# Mutating a minibinder against an AraC/XylS-type domain

The target is an HTH araC/xylS-type domain-containing protein from Alphaproteobacteria.

Target sequence: MNSPTSLLPDIEDLMPDVERAQQYIGAHLDDAMTVGDVAAAAGVAHRTLYKHFHDTRGTSPMRYARDCRFAEVREALLQACPQDTVTTIAVQWGFCHLGRFSVEYRRRYGERPSETLRRGCPA

Starting binder sequence: SNPISVEDAIDLLDDLKDEKKQLKGKISEKEFIQIGEMFVKDIEDEKIKDLVKEGLKAIAKSNDPDKVFKEYEKKLKAL

In silico complex, binder last:
């Protein structure tokens, strides 16, 4: 039997390697992370991880990780203290190319990270 | 991914101007320039990169970063 007998009941339950990968990614967003690290945590080869992650999530594991990092940065910008800067928050979540980060942030969210920071920090 | 445009570079420099104002008295001029290099190193076009680098250094030294930004905004738009 090469296919599940039910199409929809719990696709996440049918792909435990993807679930392990997601848990690993979520726990290490503030650290250096490689596709090798994620595959090891999932217990599968790179090719299998890529295929199953794509089939389940429609994206790659490392793109998913990057998406998660952007979401964490945005949440941090919205909750920023007056002493926080775009630089300090982005670096905390592993961004070291702040020019590319800023351009991509605007593309994703329709505003610059500095604009999100201003809205999150009371005057 | 698309190269960093003139408009993107203006936005980066504007953000650095705001960080300078927020960090006034908290870090040295050299430390601020080091922060700015993390943004500038991603600029592919050498003319844009050189102008933003000049703007960064001028902002780092200035007591009026808004004025410096407006000068460099004009220069960048003229490219």
């Amino acid at each position: 039997m090469n296919s599940p007998t039910s199409l929809l009941p719990d696709i996440e339950d049918l792909m435990p390697d993807v679930e392990r990968a997601q848990q690993y990614i979520g726990a290490h967003l503030d650290d250096a992370m490689t596709v090798g690290d994620v595959a090891a945590a999932a217990g599968v080869a790179h090719r299998t991880l890529y295929k199953h992650f794509h089939d389940t999530r429609g994206t790659s594991p490392m793109r998913y990780a990057r998406d998660c990092r952007f979401a964490e940065v945005r949440e941090a910008l919205l909750q920023a203290c007056p002493q926080d800067t775009v630089t300090t928050i982005a670096v905390q979540w592993g961004f070291c190319h702040l020019g590319r980060f800023s351009v991509e942030y605007r593309r994703r969210y329709g505003e610059r990270p500095s604009e999100t920071l201003r809205r999150g920090c009371p005057a | 991914s698309n190269p960093i445009s003139v408009e993107d570079a203006i936005d980066l420099l504007d953000d650095l101007k705001d960080e300078k104002k927020q960090l006034k008295g908290k870090i040295s001029e050299k430390e601020f320039i080091q922060i700015g290099e993390m943004f500038v190193k991603d600029i592919e076009d050498e003319k844009i990169k050189d102008l933003v680098k000049e703007g960064l250094k001028a902002i780092a030294k200035s007591n009026d970063p808004d004025k410096v930004f407006k000068e460099y905004e004009k220069k960048l738009k003229a490219l």

The structures and outcomes here are all computed, and no binding has been measured.

## Variant 1

With the starting binder as the template, what does D15->K/D42->Q do?

It is predicted to bind much worse, with no reliable placement on the target. In the template, D15 forms a salt bridge with target R112, and D42 hydrogen-bonds to target H97 and the backbone of G99 and R100. Lysine probably repels R112, while neutral glutamine may suit the backbone site less well.

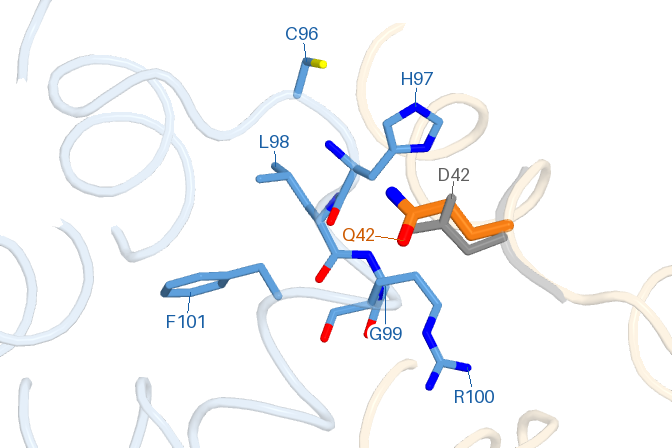
D42->Q overlaid on the template's pose near target H97, G99 and R100, with the old side chain gray, the new one orange and target residues blue. These views use one predicted model apiece and draw its polar contacts as dashes; the discussion ignores those that don't recur across predictions.

## Variant 2

How does D8->E/Q22->N fare?

The modelled interaction gets far weaker, and the pose becomes uncertain. Binder D8 rests against target V103, while Q22 hydrogen-bonds to the target backbone at P82 and D84. Both mutations preserve the functional group but shift its reach, so side-chain length may matter at either site.

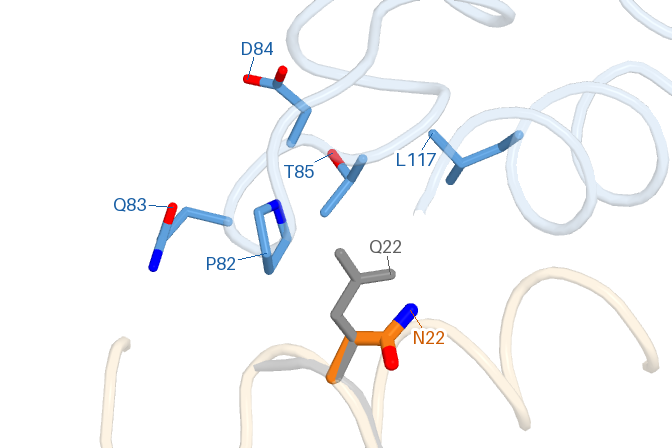
Q22->N overlaid on the template's pose near target P82, D84 and T85.

## Variant 3

What follows from N2->P/D15->E?

This variant is predicted to bind better and becomes the template. P2 retains the backbone hydrogen bond to target R100. On the first helix, E15 keeps aspartate's bonds to target R112 and S114, then adds packing against P113 and S114 and a hydrogen bond to the S114 backbone. Its extra reach plausibly helps, although proline may contribute too. The gain comes despite binder D11 losing its salt bridge to R112.

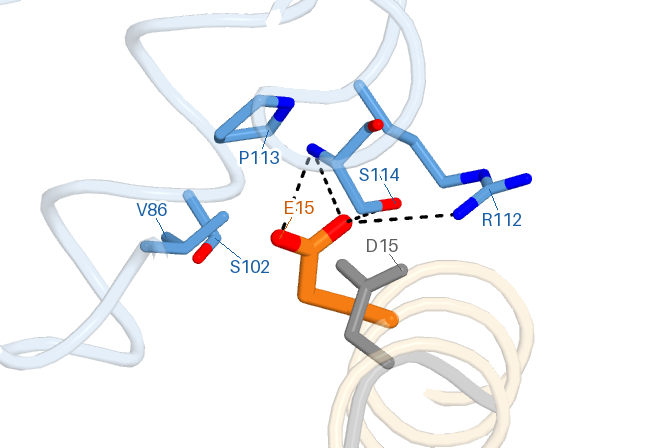
D15->E beside target R112, P113 and S114.

## Variant 4

What happens with E15->K/D18->N?

Predicted binding is much worse, and no dependable pose emerges. Both binder acids pair with target R112, and D18 also reaches R118. Reversing one charge and removing the other likely spoils the match to this positive patch.

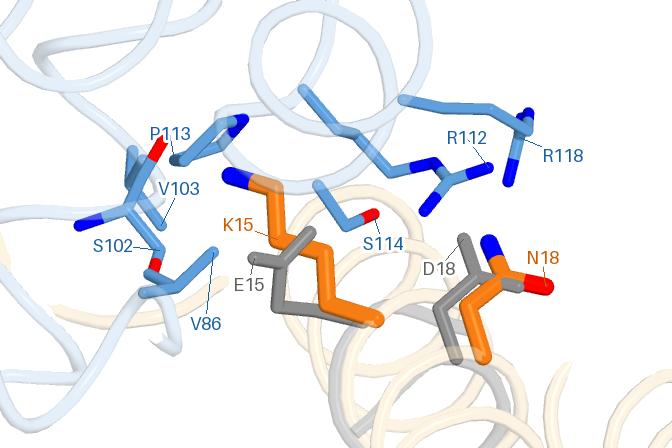
E15->K/D18->N overlaid on the template's pose near target R112, S114 and R118.

## Variant 5

What is the effect of I4->A/E19->I?

The modelled interaction weakens sharply. The binder adopts a different pose, with I19 against target Y50 and A4 making no consistent contact. Previously, I4 lay against target R100, and E19 hydrogen-bonded to T87 and the backbone of V86 and T87. Isoleucine's side chain cannot make those bonds, which may help explain the move.

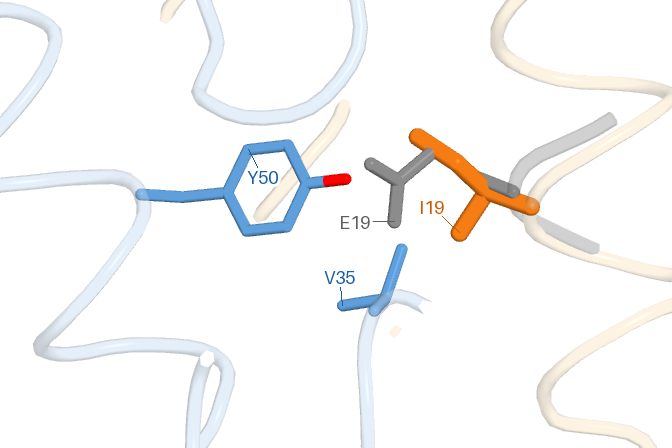
E19->I near target V35 and Y50, with the template overlaid on the new pose.

## Variant 6

Where does D14->Q/M38->V lead?

It is predicted to bind far worse. Q14 still touches target R112 but loses the salt bridge. On the second helix, V38 keeps methionine's packing and backbone hydrogen bond with target L98, while binder K41 loses its bond to the target C96 backbone. The missing charge is a plausible cause, though valine's effect cannot be separated from it.

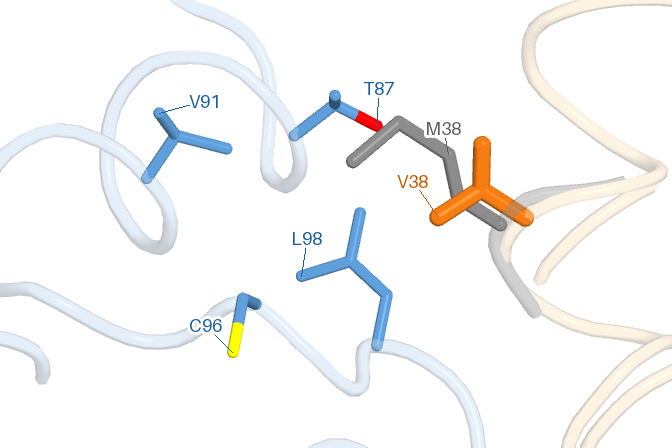
M38->V near target C96 and L98.

## Variant 7

How does the binder respond to P2->S/D11->E?

The modelled interaction becomes much weaker, leaving no trustworthy pose. In the template, P2 bonds through its backbone to target R100, and D11 pairs with R106. Serine still offers a backbone and glutamate a negative charge, so these contacts do not explain the drop.

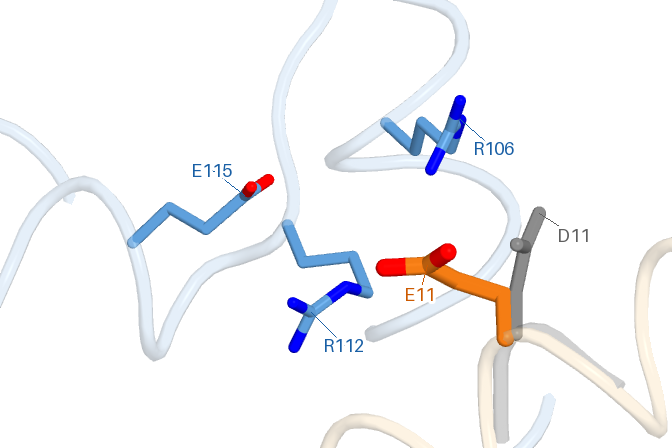
D11->E overlaid on the template's pose near target R106 and R112.

## Variant 8

What comes of P3->S/E15->D?

Much worse binding is predicted, and the binder's placement is unresolved. P3 only grazes target R100, whereas shortening E15 may forfeit its added contacts with target P113 and S114. The starting binder docks with D15, however, so a more flexible N-terminal loop could share the blame.

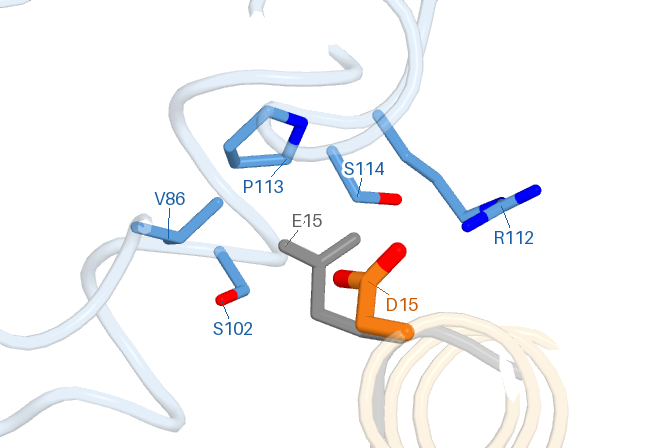
E15->D overlaid on the template's pose near target R112, P113 and S114.

## Variant 9

What does L12->I/M38->L change?

The modelled interaction gets stronger, and this becomes the template. I12 sits against target G99 and V103 as leucine did, and L38 preserves the packing and backbone hydrogen bond with target L98. Binder F39 gains contact with target G99, and K41 with H97, while E19 trades a bond to the V86 backbone for one to T85. A subtly better hydrophobic fit is plausible, but neither mutation can be credited alone.

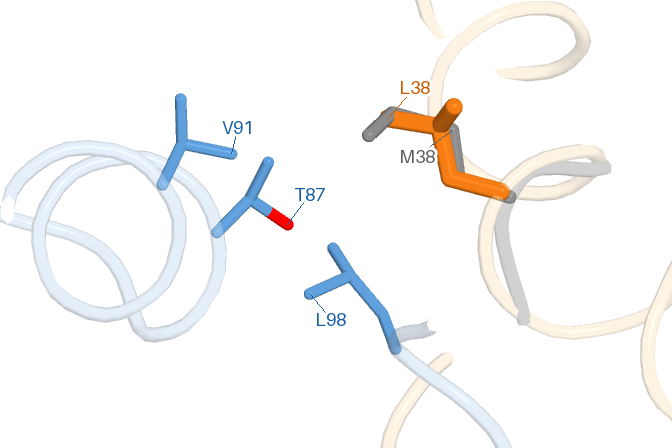
M38->L near target T87, V91 and L98.

## Variant 10

What should we expect from F39->V/D42->E?

The variant is predicted to bind much worse. V39 scarcely reaches target L98 and G99, which the aromatic ring covered. E42 still bonds to the target backbone but loses the hydrogen bond to H97, and binder L38 loses its backbone bond to L98. Together, a smaller hydrophobe and a longer acid seem to unseat the second helix.

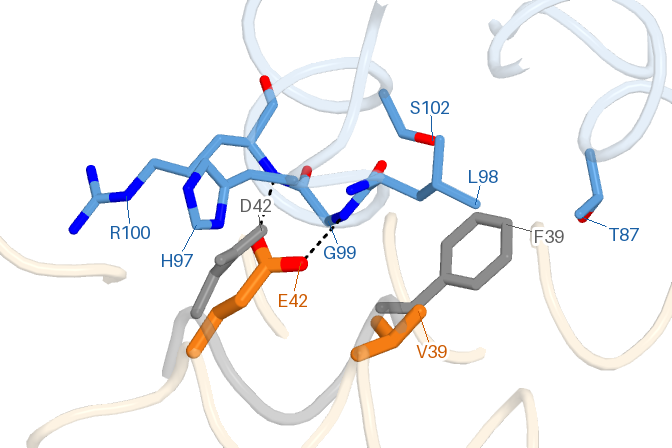
F39->V/D42->E beside target H97, L98, G99 and R100.

## Variant 11

How does D18->I/E19->M compare with the template?

Its modelled interaction is far weaker. I18 leans on target S114 and E115 but gives up the salt bridges to R112 and R118. M19 cannot reproduce glutamate's hydrogen bonds to target T85 and T87, and binder E15 also loses its salt bridge. Nonpolar side chains appear to be poor substitutes on this charged, hydroxyl-rich surface.

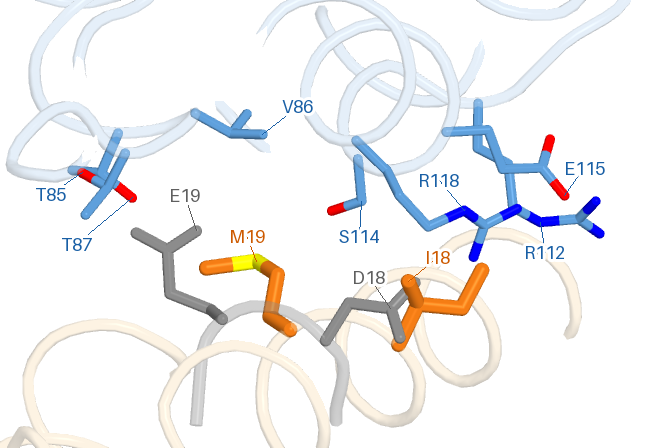
D18->I/E19->M near target T87, R112, S114 and R118.

## Variant 12

What results from Q22->M/D42->H?

Predicted binding is markedly worse. M22 loses glutamine's hydrogen bond to the target D84 backbone and only brushes L117. H42 still engages target H97 but no longer bonds to the backbone of G99 and R100. Backbone NH groups at the start of a helix often favor a small carboxylate, which may be why aspartate suits this site.

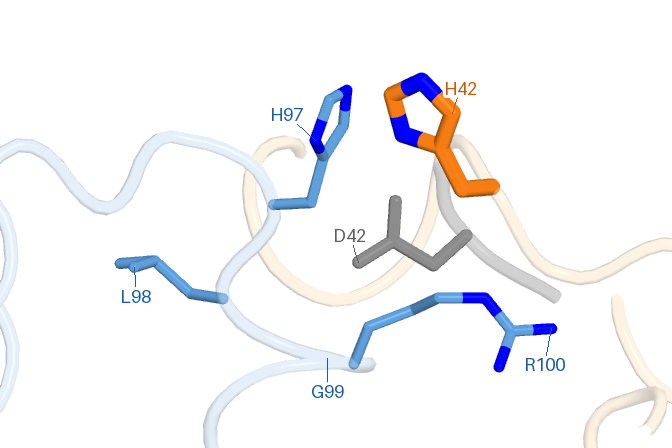
D42->H beside target H97, G99 and R100.

## Variant 13

What does S1->D/L38->T do?

The modelled interaction is about the same, and the template stays. D1 loses serine's hydrogen bond to target R100. T38 gives up packing against target L98 but keeps the backbone hydrogen bond. Both side-chain contacts thus look dispensable, which points toward D14->Q in variant 6 without proving its role.

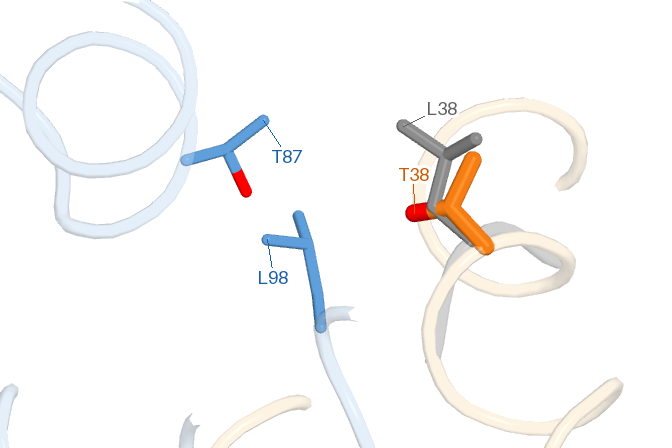
L38->T near target T87 and L98.

## Variant 14

What about S1->D/I12->P?

This pair is predicted to bind far worse, with no convincing pose. Since D1 is tolerated in variant 13, proline is the likely cause. It lacks the backbone NH needed within a helix and probably distorts the first helix where I12 meets target G99 and V103.

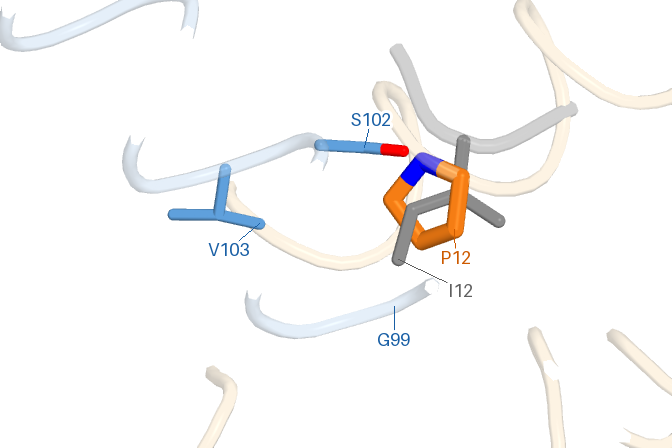
I12->P overlaid on the template's pose near target G99, S102 and V103.

## Variant 15

How does I12->V/L23->H turn out?

Predicted binding changes little, so the template is retained. The shorter V12 makes only light contact with target G99, S102 and V103, and H23 lies against T85 as leucine did. Binder Q22 shifts its hydrogen bond from the target D84 backbone to that of V86. This adjustment may offset the looser packing.

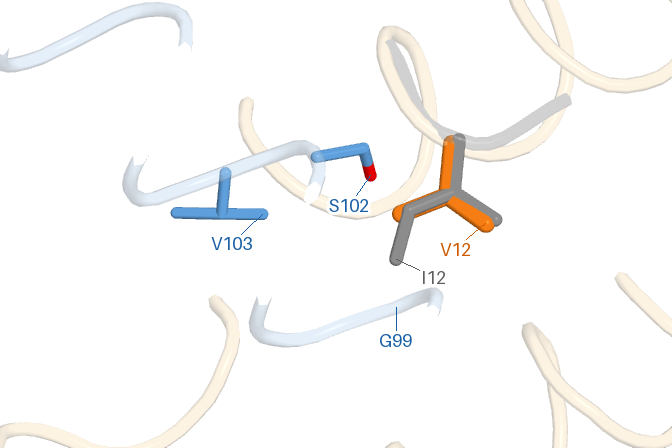
I12->V near target G99, S102 and V103.

## Variant 16

What is the outcome of D8->E/E19->D?

The modelled interaction gets much weaker. E8 still touches target V103, but D19 loses the hydrogen bonds to T85 and T87, suggesting that charge without reach is insufficient. Binder E15 also loses its salt bridge, and L38 and K41 their bonds to the target backbone. D8->E appears in variant 2 as well, so it may contribute.

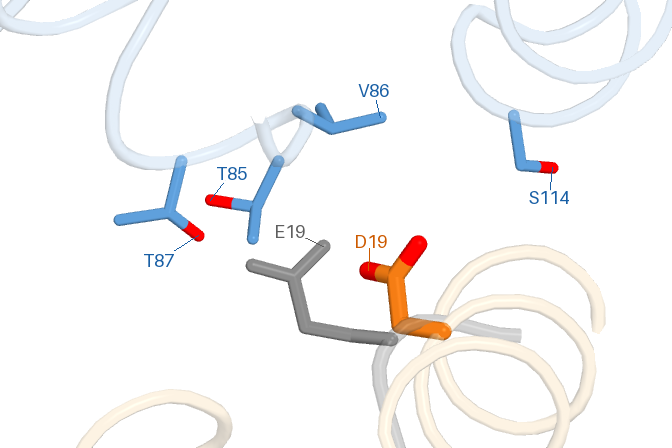
E19->D near target T85, V86 and T87.

## Variant 17

What happens under I12->M/Q22->N?

The variant is predicted to bind far worse. M12 keeps contact with target G99 but not V103. N22 preserves the hydrogen bond to the target D84 backbone but no longer packs against L117. These modest losses hardly explain so large a drop, although variant 2 also casts suspicion on asparagine here.

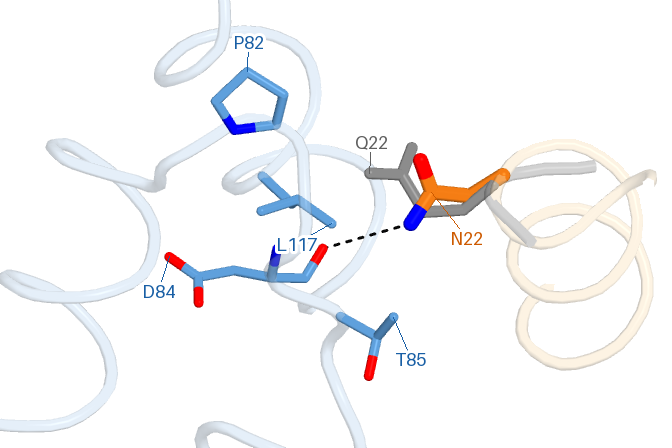
Q22->N near target D84 and L117.

## Variant 18

What effect does I12->R/E44->K have?

The modelled interaction weakens greatly, and no pose is well supported. Arginine puts a long, charged side chain where I12 meets target G99 and V103. In the loop after the second helix, lysine replaces the acid that paired with target R100. Crowding and charge repulsion are both plausible causes.

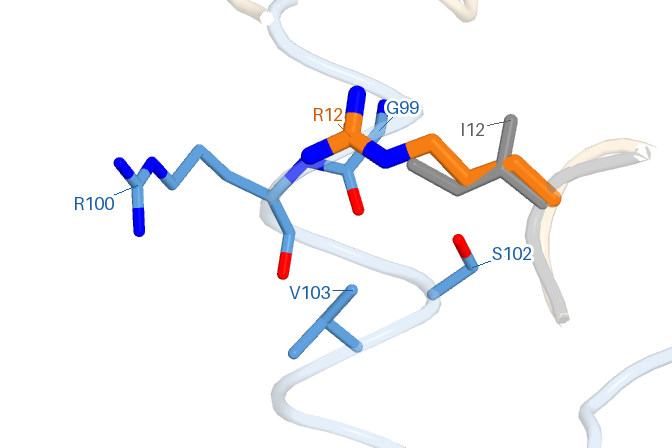
I12->R overlaid on the template's pose near target G99, R100 and V103.

## Variant 19

How does P3->E/D11->E perform?

It is predicted to bind about as well as the template, which stays. E3, like proline, only skims target R100, and E11 preserves the packing and salt bridge with R106. Either acid seems to serve at position 11, making P2->S the likelier cause of the drop in variant 7.

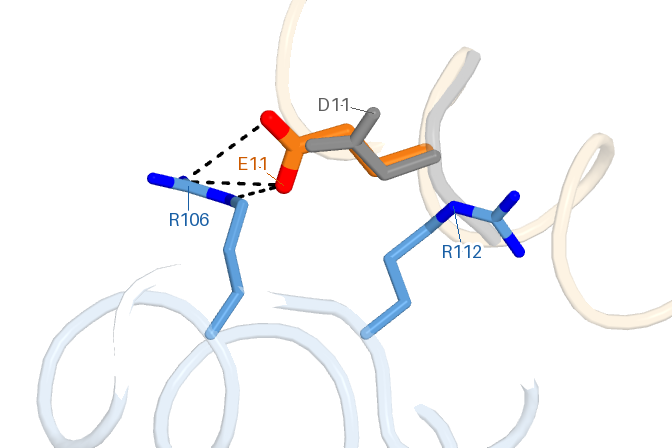
D11->E beside target R106 and R112.

## The final design and what the target favors

The best design is variant 9, which carries N2->P/L12->I/D15->E/M38->L. It has a confidently modelled interface and is predicted to bind far better than the starting binder.

Final binder sequence: SPPISVEDAIDILDELKDEKKQLKGKISEKEFIQIGELFVKDIEDEKIKDLVKEGLKAIAKSNDPDKVFKEYEKKLKAL

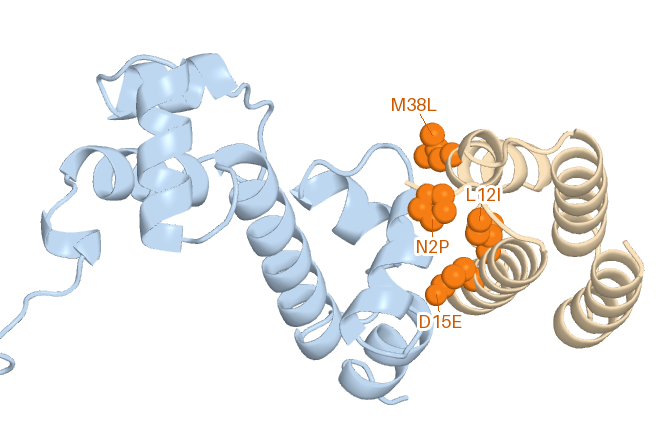
The final complex, with the target pale blue, the binder pale orange and side chains that differ from the start as orange spheres.

Because mutations come in pairs, preferences at single positions are inferences. The predictions favor an acidic first helix: either acid at binder position 11 for target R106, and D14, E15 and D18 for the patch around R112, S114 and R118. Binder E19 and Q22 appear to need both their length and their polar groups to engage the target from D84 to T87 and at L117.

Around target H97 to V103, the predictions favor a branched hydrophobe at binder position 12, the aromatic F39 against L98 and G99, and the short acid D42 against the backbone. Binder P2 and E44 are worth keeping beside target R100. Positions 1, 3, 23 and 38 accept some substitutions.

The changes to avoid, by these predictions, are positive charges facing the target's arginines, nonpolar replacements for the hydrogen-bonding side chains, proline within the first helix, and seemingly conservative changes of length at binder positions 19, 22 and 42.